The starting design is a 115-residue nanobody (VHH) modelled against a bacterial multi-ubiquitin domain-containing protein, possibly just one domain of it. All structures and binding effects described here are computed, and none is measured. Residues are numbered sequentially along each chain, not by an antibody scheme.

Target sequence: MNQVDSQSAAAQQVPPAAKPDKHVVTVTVDGQAKEVARGNHLVSEFKASVGVPADYELDQVVDGEFKPLADDATLHIKGGEVFVSHVRRGGSS

Starting design: QVQLQESGGGLVQAGGSLRLSCAVSGISVSESRMYWYRQAPGKQRELVAIIFPNDFILYADSAKGRFTISRDNTKNTVYLQMDNLKPEDTAVYYCNAEYGGREYWGQGTQVTVSS

Predicted starting complex, target first:
Amino acid sequence: MNQVDSQSAAAQQVPPAAKPDKHVVTVTVDGQAKEVARGNHLVSEFKASVGVPADYELDQVVDGEFKPLADDATLHIKGGEVFVSHVRRGGSS
Amino acid sequence: QVQLQESGGGLVQAGGSLRLSCAVSGISVSESRMYWYRQAPGKQRELVAIIFPNDFILYADSAKGRFTISRDNTKNTVYLQMDNLKPEDTAVYYCNAEYGGREYWGQGTQVTVSS
Repeated sequence: MNQVDSQSAAAQQVPPAAKPDKHVVTVTVDGQAKEVARGNHLVSEFKASVGVPADYELDQVVDGEFKPLADDATLHIKGGEVFVSHVRRGGSS
Repeated sequence: QVQLQESGGGLVQAGGSLRLSCAVSGISVSESRMYWYRQAPGKQRELVAIIFPNDFILYADSAKGRFTISRDNTKNTVYLQMDNLKPEDTAVYYCNAEYGGREYWGQGTQVTVSS
């Protein structure tokens, strides 16, 4: 007799208490903490993942300098990076 | 109409202090991203400090530990307290606001630090 309960038993009971994900790190964007994947990101995709509008410029704050990031560049995230966004001059919008 | 008016610049000896003010009308500083920039003769304008609506603050490396950005929402005014001034801090200082997808600039105030 195949007893298939609503499958309520198996997989869903344990909330994911374990968080061994060393692949997620925290950065700061416009003064707000964001959790992002560690490693390489296309800047345009990174902006979307942290809520920066596509037509905004993203700057990284490095050693007190504000460095613009091109949308087609690769951004390497290690954790702890600080970004600001602002309206791009001459863009759409 | 949005207007930003800087004041508090002047001549000061090295080691001294100045407090700049940026009085704002037409928008709320509490809802704006507020900036200080400076431009020395023959140099590009550089960012000095930012204060965000949520009170997060960033400083350029040249300002860290010596300058303090703040705001008074009751007076709709942003400040830059500048301590331990050096001759290399000589520049025109500009207030800038980002609100509603637009930027607004003040006219600048001259800071001159003599050695």

The binder sits across several target strands and their adjoining loops. In CDR1, Arg33 forms a salt bridge with target Asp30 and a hydrogen bond to the backbone of target Ser85. In CDR2, Phe52 lies against target Asp30 and Val84, Asn54 hydrogen-bonds to the backbone of target Gly31, and Phe56 covers target Thr28 and Gly31. Binder Leu47, Ile50 and Leu58 gather around target Phe66, with Leu58 also reaching target Val82. Framework Asp61 meets target Asp63, and Glu98 of CDR3 rests against target His86.

Each candidate is built from the template, the best design so far, and compared with it.

## Candidate 1: Phe52His

The ring of binder Phe52, in CDR2, lies against target Asp30 and Val84. With Phe52His in place, predicted binding falls. The variant cannot be placed reliably on the target, so its contacts are unknown. Histidine is smaller and more polar than phenylalanine and probably makes a poorer partner for the nonpolar Val84. The starting design remains the template.

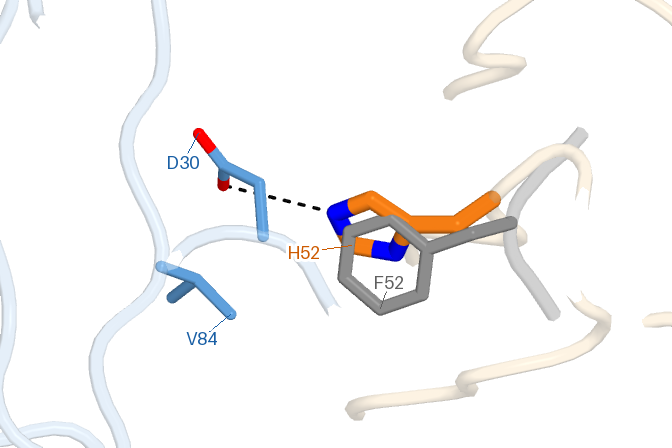
Phe52His beside target Asp30 and Val84, with the old side chain in gray, the new one in orange and target residues in blue. Here and below, any dashes link polar atoms that lie close in one sampled model; the description keeps to bonds found in a majority of the models.

## Candidate 2: Arg33Lys

Binder Arg33, in CDR1, pairs with target Asp30 and hydrogen-bonds to the backbone of target Ser85. Introduced into the template, Arg33Lys produces a predicted gain in binding.

Lysine keeps both interactions and adds a hydrogen bond to Ser85. Elsewhere, binder Ile50 now contacts target Val84, and binder Asp61 forms a backbone-to-backbone hydrogen bond with target Gly64. The compact amine may fit this polar site better than arginine's broad guanidinium group, letting the rest of the interface settle. This candidate becomes the template.

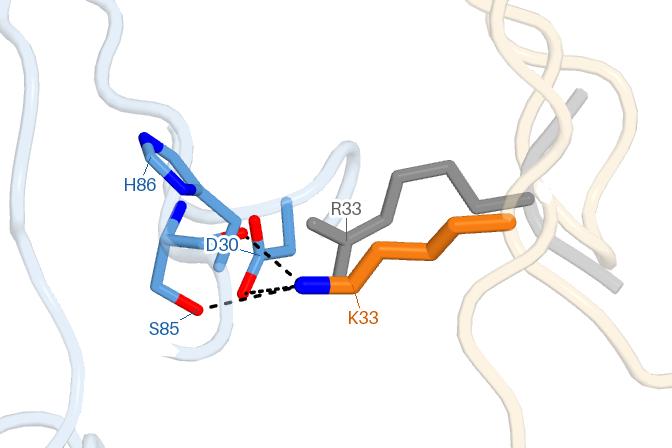
Arg33Lys with target Asp30, Ser85 and His86.

## Candidate 3: Lys33His

Binder Lys33 now supplies the salt bridge to target Asp30 and the hydrogen bonds to target Ser85. Judged against the template, the Lys33His variant's predicted hold on the target is looser.

Histidine rests against Asp30 but makes none of those polar interactions, and the backbone bond between binder Asp61 and target Gly64 also disappears. A shorter, mostly uncharged side chain apparently cannot stand in for lysine's flexible, positive tip. Lys33 is retained.

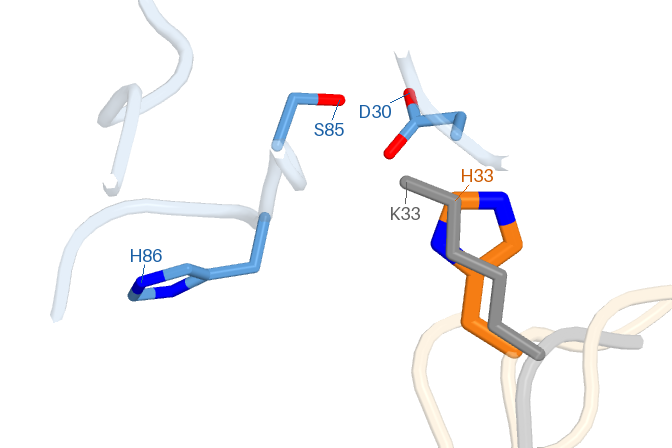
Lys33His with target Asp30, Ser85 and His86.

## Candidate 4: Glu103Leu

Binder Glu103, in CDR3, lies against Val87 in a target loop. One would expect the Glu103Leu variant to bind about as tightly as the template.

Leucine keeps the Val87 contact, while binder Leu58 shifts from target Val82 to Val84. A hydrophobic side chain might seem a natural match for valine, but exchanging the acid for a nonpolar group of similar size brings no evident advantage. The template is unchanged.

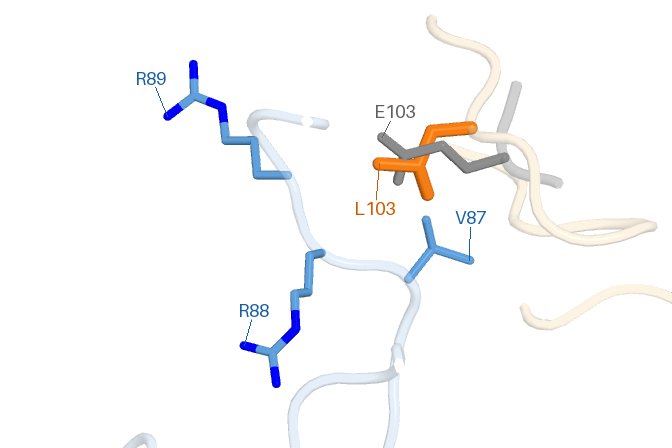
Glu103Leu with target Val87, Arg88 and Arg89.

## Candidate 5: Phe52Tyr

This replacement adds a hydroxyl to binder Phe52, the ring that contacts target Asp30 and Val84. With Phe52Tyr, the binder is predicted to end up binding worse.

Tyrosine stays against Asp30 and hydrogen-bonds to it, but loses Val84. Binder Asn54 also loses its bond to the backbone of target Gly31. The hydroxyl may draw the ring away from its nonpolar partner, so that the new hydrogen bond costs more than it returns. Phe52 stays.

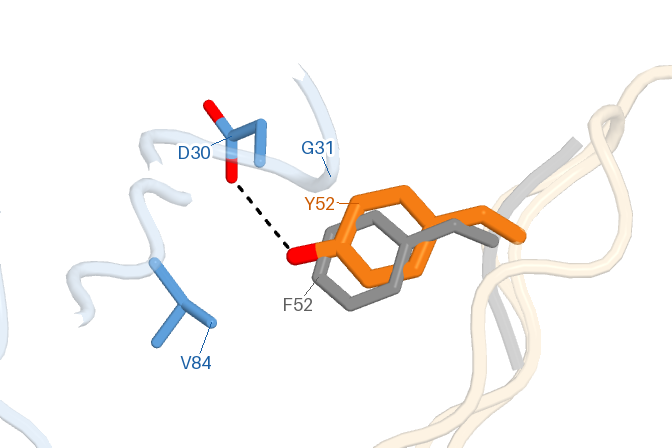
Phe52Tyr with target Asp30, Gly31 and Val84.

## Candidate 6: Tyr35Ser/Phe56Tyr

Binder Tyr35, in CDR1, only grazes target Ser85 and His86, while binder Phe56, in CDR2, covers target Thr28 and Gly31. The calculation flags Tyr35Ser/Phe56Tyr for a large affinity gain.

Ser35 makes no persistent contact with the target, and Tyr56 covers the same residues as the phenylalanine did. Binder Lys33 gains a hydrogen bond to target His86 and gives up its salt bridge to Asp30, while binder Ile50 loses contact with target Phe66. Removing the bulky Tyr35 may give Lys33 room to reposition, or the hydroxyl of Tyr56 may suit its fairly polar surroundings. Neither replacement is tested alone, so the credit belongs to the pair. Both enter the template.

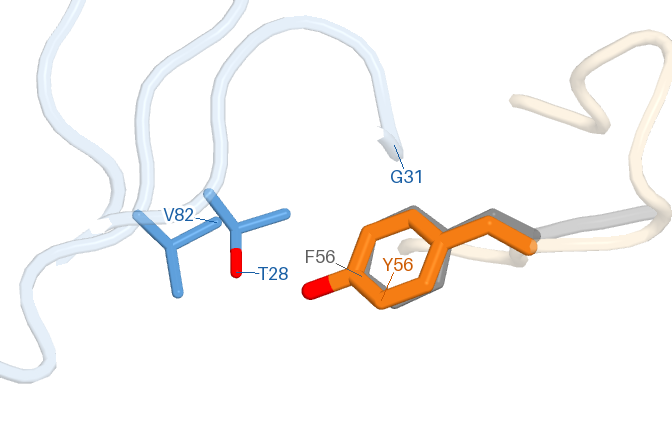
Phe56Tyr with target Thr28, Gly31 and Val82.

## Candidate 7: Arg102Phe

Binder Arg102, in CDR3, has only a glancing contact with target Val87. With Arg102Phe in place, computed binding stays about level. Phenylalanine touches Val87 just as lightly, which suggests that the position is too peripheral for an aromatic ring to bury useful surface. The template keeps Arg102.

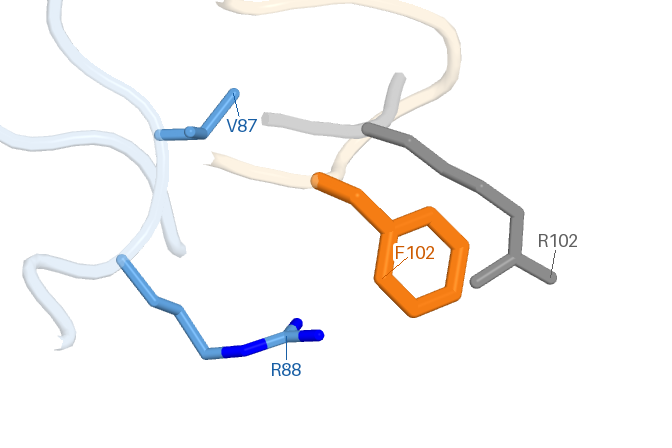
Arg102Phe with target Val87 and Arg88.

## Candidate 8: Tyr99Phe

Binder Tyr99, also in CDR3, has no lasting contact with the target. Introduced into the template, Tyr99Phe produces essentially no net change in predicted binding. Phenylalanine likewise stays clear of the target, so the missing hydroxyl presumably had no role at the interface. Tyr99 is kept.

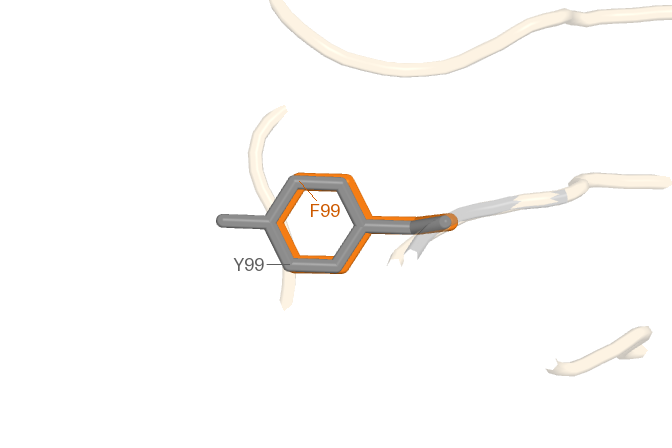
Tyr99Phe, with no target residue near enough to be drawn.

## Candidate 9: Arg102Ser

Here binder Arg102, which brushes target Val87, gives way to a small, neutral residue. Judged against the template, the Arg102Ser variant's modelled hold is neither clearly firmer nor looser. Serine retains the marginal contact. Together with the phenylalanine result, this suggests that neither size nor charge matters much here. The replacement is not carried forward.

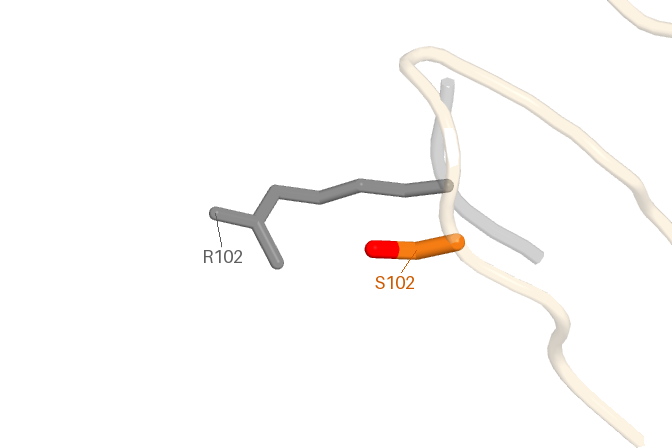
Arg102Ser, with no target residue within drawing range.

## Candidate 10: Glu103Ala

Binder Glu103 still lies against target Val87 in the template. One would expect the Glu103Ala variant to bind the target more tightly.

Alanine only skims Val87 and no new interaction appears, so the contacts do not explain the gain. Leucine also removed the negative charge, without benefit, although in an earlier template. Reduced bulk beside the target loop is therefore a more plausible cause than loss of charge alone. Ala103 joins the template.

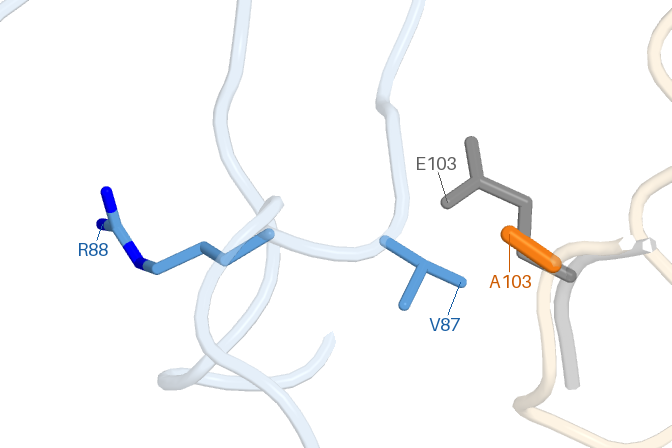
Glu103Ala with target Val87 and Arg88.

## Candidate 11: Leu58His

Binder Leu58, in CDR2, sits against the ring of target Phe66. With Leu58His, the binder ends up binding far worse in the prediction.

No dependable bound arrangement emerges for this variant. Target Phe66 and the nearby Val61, Val82 and Val84 form a hydrophobic patch, where a polar imidazole would probably be buried without hydrogen-bonding partners. Leu58 is retained.

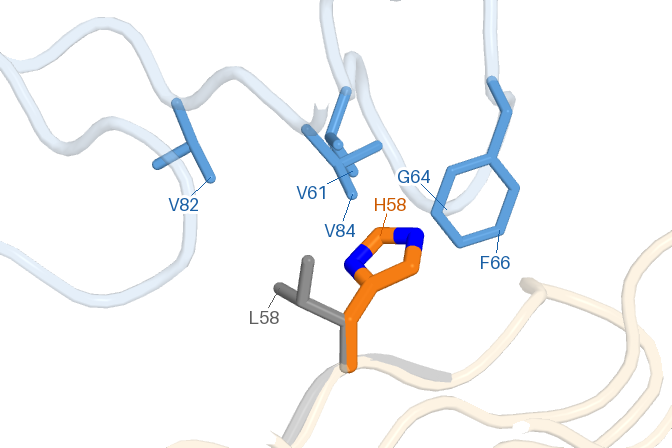
Leu58His, laid onto the earlier design's pose, with target Val61, Gly64, Phe66, Val82 and Val84.

## Candidate 12: Arg102Phe

Arg102Phe returns, now in a template carrying Ala103, where binder Arg102 still only grazes target Val87. The calculation flags the replacement as probably neutral for affinity.

This time the phenylalanine lies against Gly90, near the target's C terminus. That stretch is rich in glycine and serine and likely to be flexible, which may be why the contact adds nothing appreciable. The template again keeps Arg102.

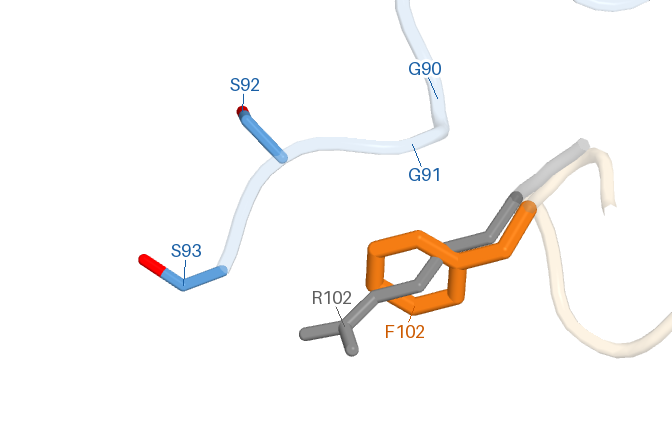
Arg102Phe with target Gly90, Gly91, Ser92 and Ser93.

## Candidate 13: Lys33Thr

In the current template, binder Lys33 hydrogen-bonds to target His86 and to the backbone of target Ser85. With Lys33Thr in place, predicted binding falls sharply.

Threonine makes no stable contact with the target. Although it can donate a hydrogen bond, it is uncharged and probably too short to reach these partners. As with histidine, the result points to a need for a long side chain with a positive tip. Lys33 stays.

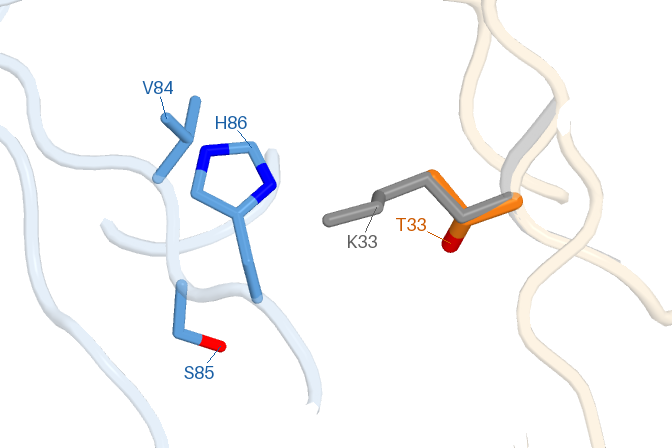
Lys33Thr with target Val84, Ser85 and His86.

## Candidate 14: Gly101Ala

Binder Gly101, in CDR3, lightly touches the target's Tyr56 and Val87. Introduced into the template, Gly101Ala leaves computed binding about where it was. Alanine makes the same faint contacts, so there seems to be room for a methyl group but little for it to gain. Gly101 remains in the template.

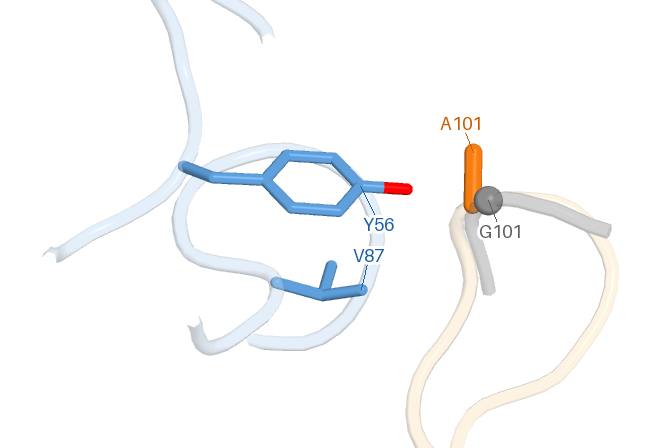
Gly101Ala with the target's Tyr56 and Val87.

## Candidate 15: Tyr56Gly

The binder's own Tyr56, in CDR2, covers target Thr28 and Gly31. Judged against the template, the Tyr56Gly variant's predicted hold is looser.

Glycine no longer engages the target. Binder Phe52 picks up a contact with target Gly31, and binder Tyr37 forms a hydrogen bond to target Arg89, but these do not make up the loss. A flat ring probably suits this spot because target Gly31, lacking a side chain, lets it lie close to the backbone. Tyr56 is kept.

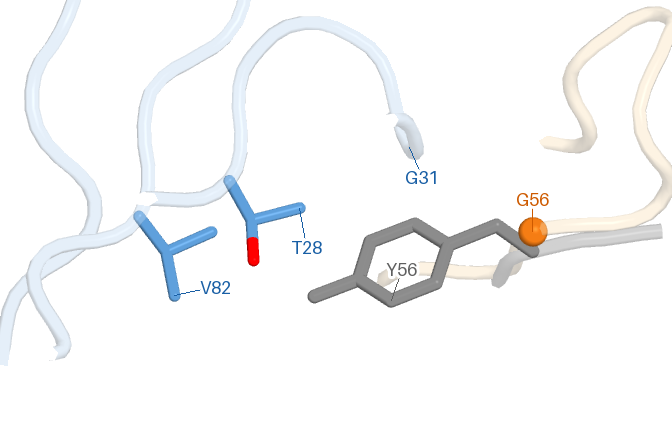
Binder Tyr56Gly with target Thr28, Gly31 and Val82.

## Candidate 16: Phe52Ser

Binder Phe52 continues to span target Asp30 and Val84. One would expect the Phe52Ser variant to bind much more weakly than the template.

The model finds no trustworthy placement for it. Serine removes the ring altogether and probably leaves a gap over Val84. All the replacements tried here are more polar than phenylalanine and all lower predicted binding, which suggests a need for a large, nonpolar group. Phe52 is retained.

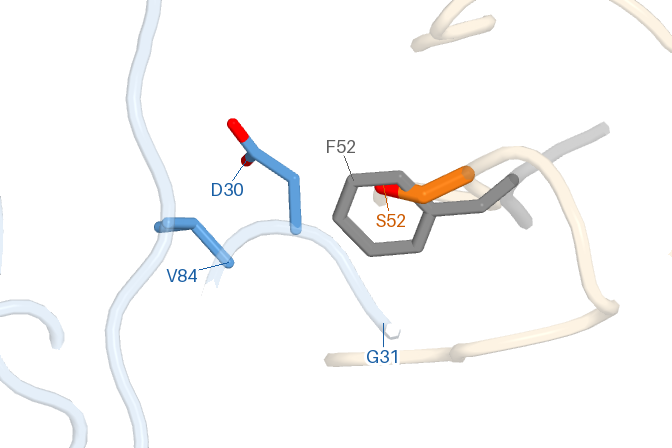
Phe52Ser with target Asp30, Gly31 and Val84.

## The resulting design

The best design overall is candidate 10, which carries Arg33Lys/Tyr35Ser/Phe56Tyr/Glu103Ala. It is predicted to bind far better than the starting design, and its interface is modelled with confidence.

Final sequence: QVQLQESGGGLVQAGGSLRLSCAVSGISVSESKMSWYRQAPGKQRELVAIIFPNDYILYADSAKGRFTISRDNTKNTVYLQMDNLKPEDTAVYYCNAEYGGRAYWGQGTQVTVSS

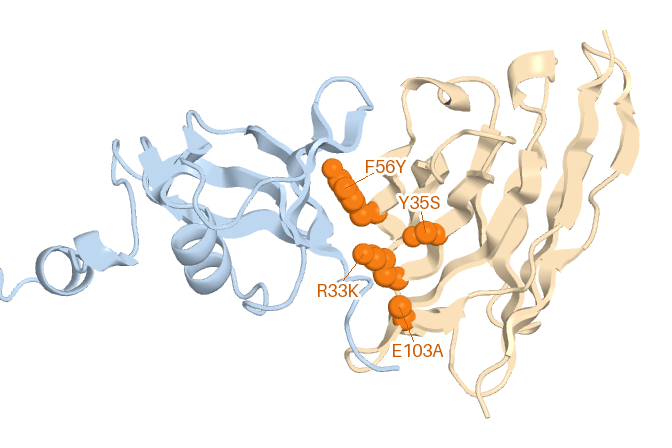
The whole final complex, with the target in pale blue, the binder in pale orange and the side chains that differ from the start as orange spheres.

## What the target asks of a binder

The predictions favor nonpolar coverage of target Phe66 and Val84. Binder Leu47 and Leu58 meet Phe66, while Ile50 and Phe52 meet Val84. Phenylalanine is preferred at 52 and leucine at 58; Leu47 and Ile50 are never varied. Binder position 56 favors an aromatic ring over target Thr28 and Gly31. Tyrosine there, together with serine at 35, gives the largest predicted gain, although their shares are unresolved.

Among the polar contacts, binder position 33 favors lysine, which reaches target His86 and the Ser85 backbone. The best design does without the original salt bridge to target Asp30. Further hydrogen bonds run from binder Asn54, Asp61 and Glu98 to the backbone of target Gly31, Gly64 and Val87, respectively, though no replacement tests them directly.

In CDR3, the predictions favor a small residue at 103 and are indifferent to the replacements tried at 99, 101 and 102. They argue against polar groups at 52 or 58, even one that gains a hydrogen bond, against shorter, neutral side chains at 33, and against removing the ring at 56.